A proline near the start of a helix marks this site on the target, an SRPBCC family protein from Actinomycetota. Around it lies a nonpolar patch of leucine, isoleucine, valine and further prolines, bordered by an arginine and a lysine.

Target sequence: MTEVERRRTVAASPGAVWTLLADYGGIVAWASNVDHSCLLTDQESGVGAVRRIQSGRTALVETVRSWVPDEELSYEITGLPKVVRSVVSTWRIVPDDAGSIVTLTSAIDAGPRPPQRLIAKIAGRKLAEAADEMLAGLATHLDFDRSPATREETAHQERNNLTRSSGNEEETTP

Starting minibinder, 71 residues: RSPYDYLRPLSGFWREIAIAFLKYGLEEPEARREFLEFARLRAAEDGSPEVQRFSERLTAVLDEADAIDAA

Predicted starting complex, target first:
Amino acid sequence: MTEVERRRTVAASPGAVWTLLADYGGIVAWASNVDHSCLLTDQESGVGAVRRIQSGRTALVETVRSWVPDEELSYEITGLPKVVRSVVSTWRIVPDDAGSIVTLTSAIDAGPRPPQRLIAKIAGRKLAEAADEMLAGLATHLDFDRSPATREETAHQERNNLTRSSGNEEETTP
Amino acid sequence: RSPYDYLRPLSGFWREIAIAFLKYGLEEPEARREFLEFARLRAAEDGSPEVQRFSERLTAVLDEADAIDAA
Repeated sequence: MTEVERRRTVAASPGAVWTLLADYGGIVAWASNVDHSCLLTDQESGVGAVRRIQSGRTALVETVRSWVPDEELSYEITGLPKVVRSVVSTWRIVPDDAGSIVTLTSAIDAGPRPPQRLIAKIAGRKLAEAADEMLAGLATHLDFDRSPATREETAHQERNNLTRSSGNEEETTP
Repeated sequence: RSPYDYLRPLSGFWREIAIAFLKYGLEEPEARREFLEFARLRAAEDGSPEVQRFSERLTAVLDEADAIDAA
């Protein structure tokens, strides 16, 4: 079992974060690495809802396994190569003084043998890169939708500028 | 004659896997048989052209490495 975890502090309440995650078929609206998304079930939300995601040449089918408003969304991913036996991704939202800490954890099982563990490591690196992109898209979308400029915004923006370095070399994504 | 030449026809995820398996199999000859067995089993279970190419190319490279080591 391989686990990868990415996290990001976002300047939005857990309810605001949850509103985006809970629009299950609409992830394309905020996840920049998603080219297309739609529901595959009449059920739009909650355990058992199913969505399809297109990212590049990859088509994934994601079935909700846990649905705890404002706290947790978890789903099982299928459509990966069969050598990846299971992937379960879990979003967790924890309140923070600056808004929310959002964590995306992916648990990958490709089997116990050395070749299988190596496959899980490679899949894990790719899922971690995708997670960073999704977390960044989430944070950016929440800033646009909610952020009237008020008393703490300047301090927050300056802290972001110091950590975000505005150089010409952005992270090269494929 | 580079062992990586046999892997050039692969692309995407399976190319990354094959390169990683090749590196591991060249460095750990005792593991080669398990990695070859895995590749063959995946080709038998998954009919996709990508998995078939993965199995064929990895097998060719690691069989050649065994022959060189035996010489």

None of these binders has been made or tested, and all structures and outcomes are computed.

That proline, P115, shares its target helix with L118, I119, I122 and K126, while V83 and R113 lie in loops. The binder faces them with helices 2 and 3. Each step mutates the incumbent, the best design so far, and is compared with it.

Step 1. Can F21→V be regarded as beneficial for engaging the target?

Result: No, it is predicted to be highly detrimental. F21, on binder helix 2, rests against target P115, L118 and I119, and with valine the binder cannot be placed reliably. Valine probably lacks the reach to cover this nonpolar surface.

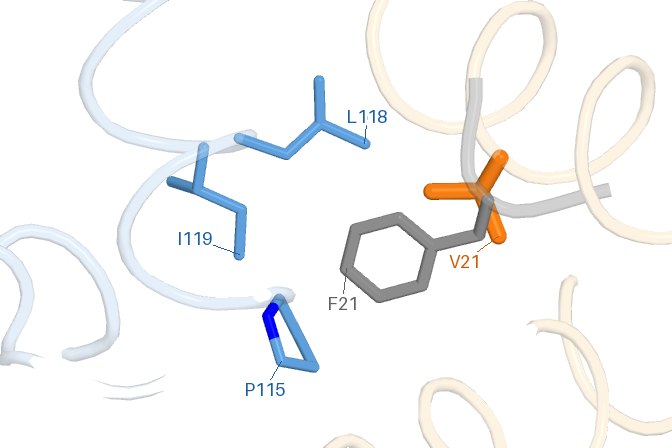
F21→V beside target P115, L118 and I119, with the old side chain gray, the new one orange and target residues blue. In every panel, a dashed line is a polar contact in that particular model; the text counts only contacts that most of the models share.

Step 2. Should we expect F35→P with D46→E to leave binding intact, or change it?

Result: Expect a large change for the worse. F35, on binder helix 3, covers target P114, P115 and L118, whereas binder loop residue D46 has no stable contact. The variant's bound position is uncertain. Proline removes the aromatic ring and may distort the helix, although neither mutation is tried alone.

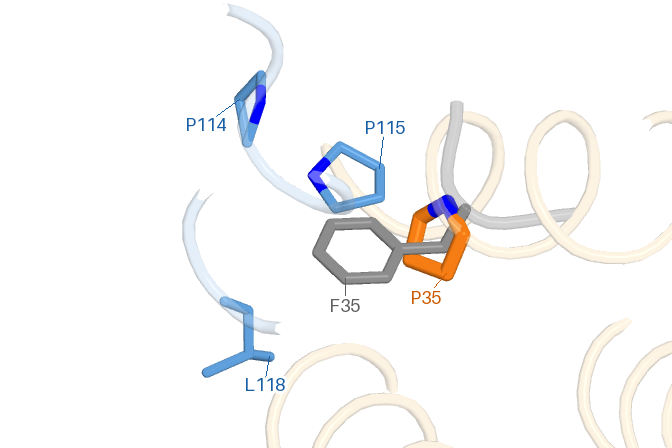
F35→P, overlaid on the earlier design's pose, with target P114, P115 and L118.

Step 3. Before we order I17→Y with A20→G, does the pair hurt binding?

Result: Yes, predicted binding suffers greatly. On binder helix 2, I17 meets target I119 and I122, and A20 grazes target L118 and I122. No convincing complex emerges for the variant. Tyrosine may crowd a snug spot, glycine may loosen the helix, or both.

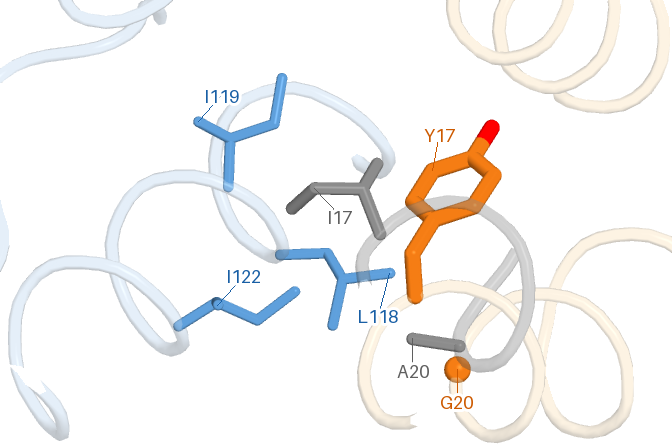
I17→Y and A20→G with target L118, I119 and I122.

Step 4. What does F38→W do to affinity for the target?

Result: It leaves predicted affinity about unchanged, so the starting design remains the incumbent. Either ring on binder helix 3 touches target V83, P115 and I119, though binder F35 loses target L118 in the variant. The extra bulk seems to add nothing useful.

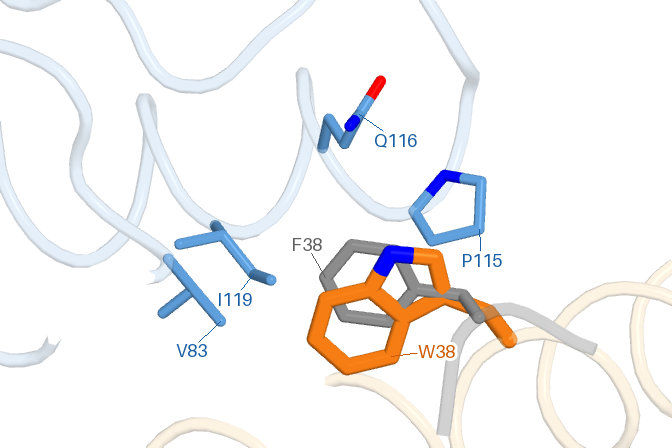
F38→W with target V83, P115, Q116 and I119.

Step 5. True or false: the R42→Q variant and the incumbent bind about equally?

Result: False; the variant is predicted to bind far better and becomes the incumbent. At this position on binder helix 3, both side chains only brush target V83, so contacts do not explain the gain. Shedding a positive charge may suit a site bordered by basic residues.

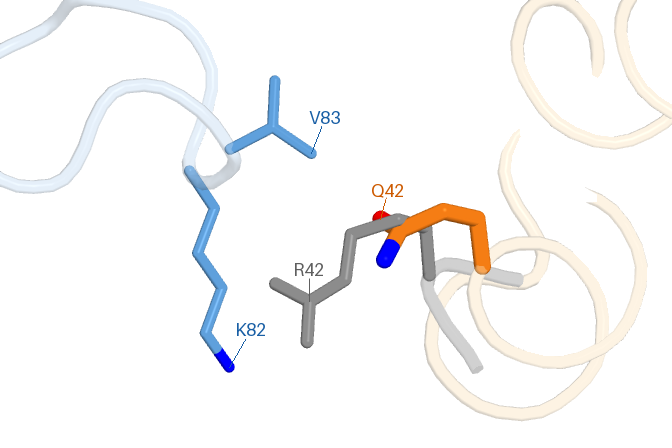
R42→Q with target K82 and V83.

Step 6. With Q42 in the binder, can F38→W be regarded as beneficial?

Result: No, it is computed to be detrimental. Binder F38 now touches target P115 and I119, and tryptophan adds V83 and Q116. Meanwhile binder F13 trades target I122 for V83. The larger ring may shift the fit, at a cost that depends on the surrounding sequence.

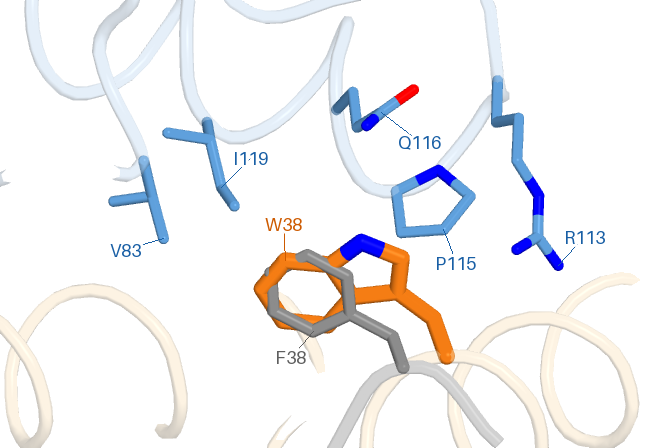
F38→W with target V83, R113, P115, Q116 and I119.

Step 7. Should we expect F13→D with F21→M to preserve binding, or alter it?

Result: Expect it to become much worse. F13, on binder helix 2, nestles among target P81, V84, I119, I122, A123 and K126, while binder F21 covers target P115, L118 and I119. The variant finds no dependable placement. Burying aspartate's charge is probably costly, but methionine may share the blame.

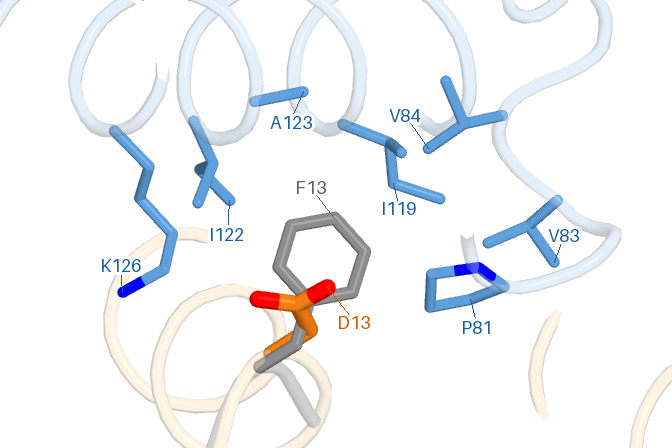
F13→D, overlaid on the earlier design's pose, with target residues including P81, V84, I122 and K126.

Step 8. Before E16→Y goes on the order sheet, does it hurt binding?

Result: Yes, modelled binding suffers. E16, on binder helix 2, forms a salt bridge with target K126. Tyrosine still leans on that lysine but cannot pair with its charge, and binder F13 loses target I122 and K126. The salt bridge plausibly steadies this edge of the interface.

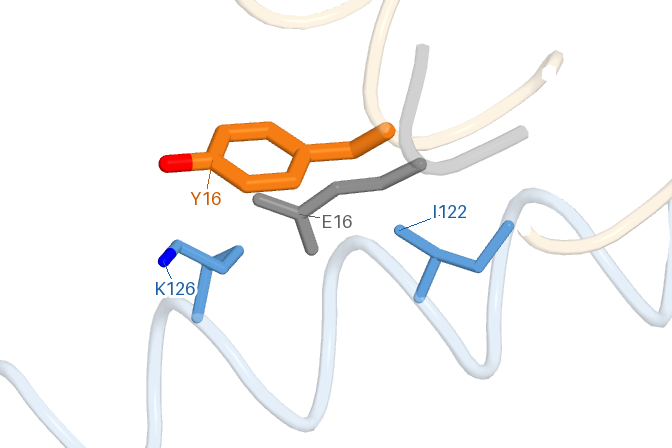
E16→Y with target I122 and K126.

Step 9. What do I17→M and F35→Y together do to affinity?

Result: They lower predicted affinity sharply. Methionine keeps isoleucine's contacts with target I119 and I122, while tyrosine keeps target P115 but gives up L118. Binder F13 also loses target V84 and I119. A more flexible chain or an added hydroxyl could each disturb close nonpolar packing, and their effects cannot be separated here.

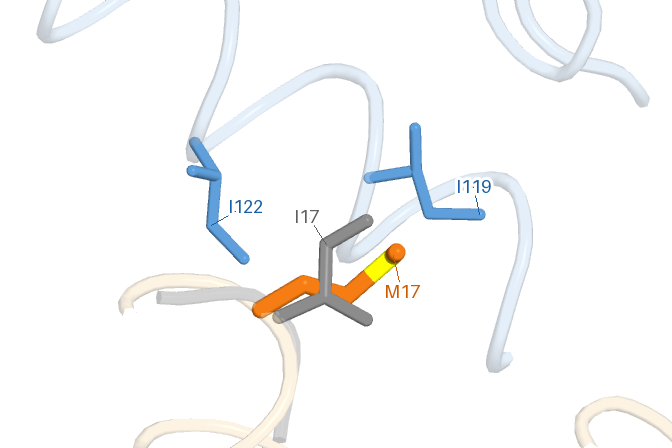
I17→M with target I119 and I122.

Step 10. True or false: a variant with F13→I and E34→M binds about as well as the incumbent?

Result: False; it is predicted to bind far worse. The mutations remove the ring lodged between target P81, V84 and I122, and the glutamate on binder helix 3 that pairs with target R113 and touches P114 and P115. No trustworthy bound arrangement remains, and either loss could be responsible.

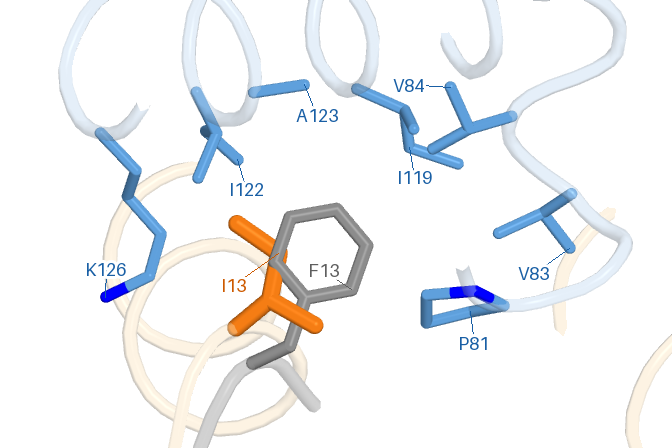
F13→I, overlaid on the earlier design's pose, with target residues including P81, V84, I122 and K126.

Step 11. Can R33→G with V61→A be considered beneficial for engaging the target?

Result: Yes, the pair is predicted to be beneficial, and both mutations join the incumbent. Neither position, on binder helices 3 and 4 respectively, holds a lasting target contact before or after. Binder F35 gains target P114 while binder F13 loses target I119, which hardly explains the improvement. Reduced positive charge is again a possible contributor.

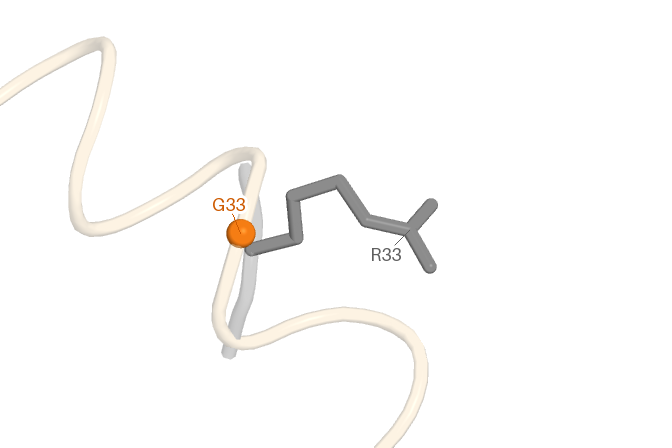
R33→G, with no target residue near enough to be drawn.

Step 12. Should we expect F38→I to leave binding intact, or change it?

Result: Expect a change, much for the worse. Isoleucine retains target P115 but no longer reaches I119. Binder E34 and F35 both lose target P114, and binder F13 loses target V84, although E34 gains packing against target R113. Taken with the tryptophan variants, this suggests that phenylalanine offers enough reach without excess bulk.

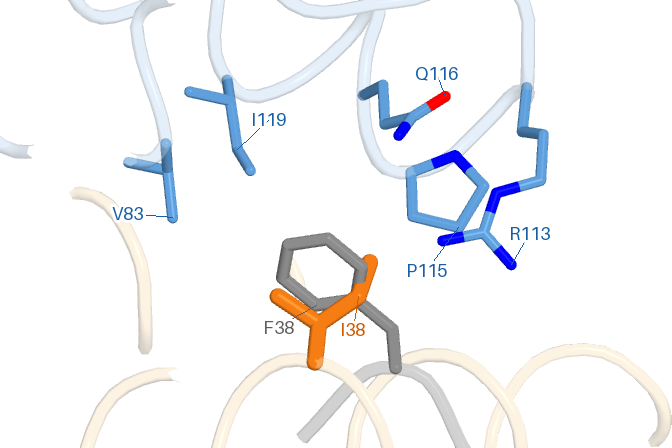
F38→I with target V83, R113, P115, Q116 and I119.

Step 13. Before we order Q42→H, does it hurt binding?

Result: Yes, predicted binding suffers badly. In this incumbent, binder Q42 sits against target V83. Histidine does too, and binder F38 also picks up V83, so the contacts leave the drop unexplained. A flexible, neutral amide may suit this spot better than either a rigid ring or arginine.

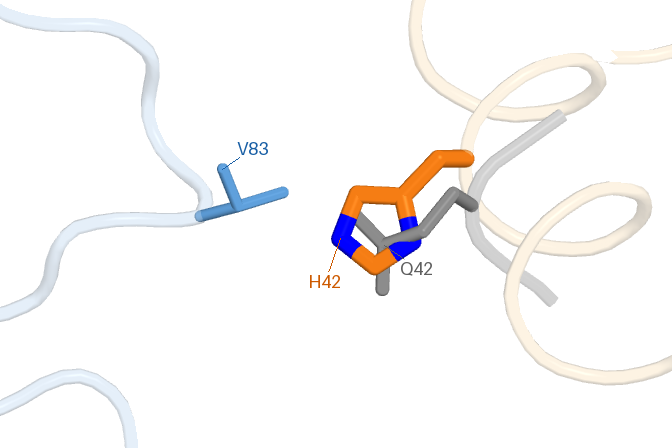
Q42→H with target V83.

Step 14. What does I17→V with E34→L do to affinity?

Result: It lowers computed affinity. Valine still meets target I119 and I122, but leucine gives up the salt bridge to target R113 and the contact with P114, and only skims P115. Binder F35 also loses target P114, and binder F13 exchanges target K126 for V83. The lost charge pair is a plausible cause, though the smaller valine may contribute.

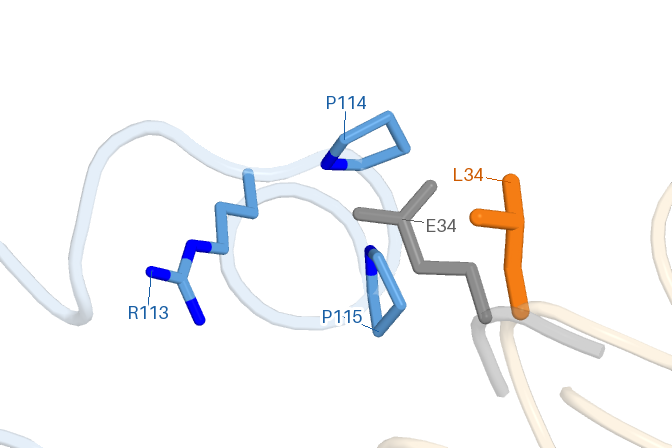
E34→L with target R113, P114 and P115.

Step 15. True or false: a variant with Y24→V and L41→E binds about as well as the incumbent?

Result: False; it is predicted to bind better, and both mutations are kept. On binder helix 2, Y24 lies against target L118, which valine scarcely reaches. On binder helix 3, L41 has no regular partner in the target, whereas glutamate forms a salt bridge with target R113. That pairing may outweigh the reduced packing, but neither mutation is tried alone.

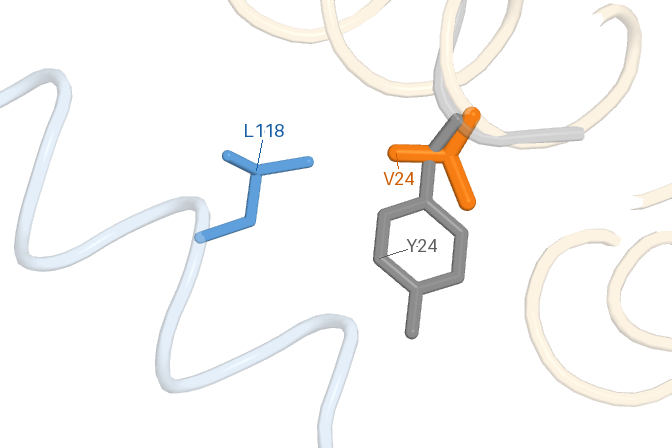
Y24→V with target L118.

The best design overall carries Y24→V, R33→G, L41→E, R42→Q and V61→A. It is predicted to bind far better than the start, with a confidently modelled interface.

Final sequence: RSPYDYLRPLSGFWREIAIAFLKVGLEEPEARGEFLEFAREQAAEDGSPEVQRFSERLTAALDEADAIDAA

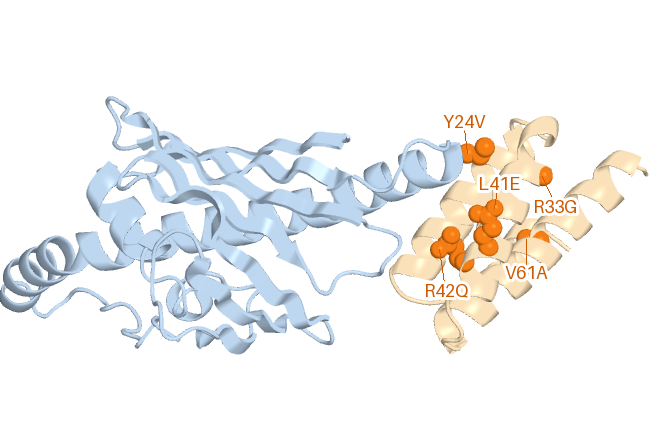
The final complex, with the target pale blue, the binder pale orange and side chains that differ from the start as orange spheres.

The predictions favor a closely fitted nonpolar face. On binder helix 2, this means F13 among target P81, V84 and I122, W14 against target V83, I17 and A20 beside target I122, and F21 across target P115, L118 and I119. On binder helix 3, F35 covers target P114 and P115, and F38 spans target P115 to I119.

Around that face, they favor acidic side chains: binder E16 paired with target K126, and binder E41 with target R113. Binder E34, the earlier partner of that arginine, ends up resting on target P114 and P115. Binder position 42 does best with glutamine among the residues tried.

Single mutations argue against shrinking binder F21 or F38, enlarging F38, replacing E16 with tyrosine, or having arginine or histidine at 42. Paired mutations suggest, less directly, leaving binder F13, I17, E34 and F35 alone and keeping proline and glycine out of helical positions that touch the target.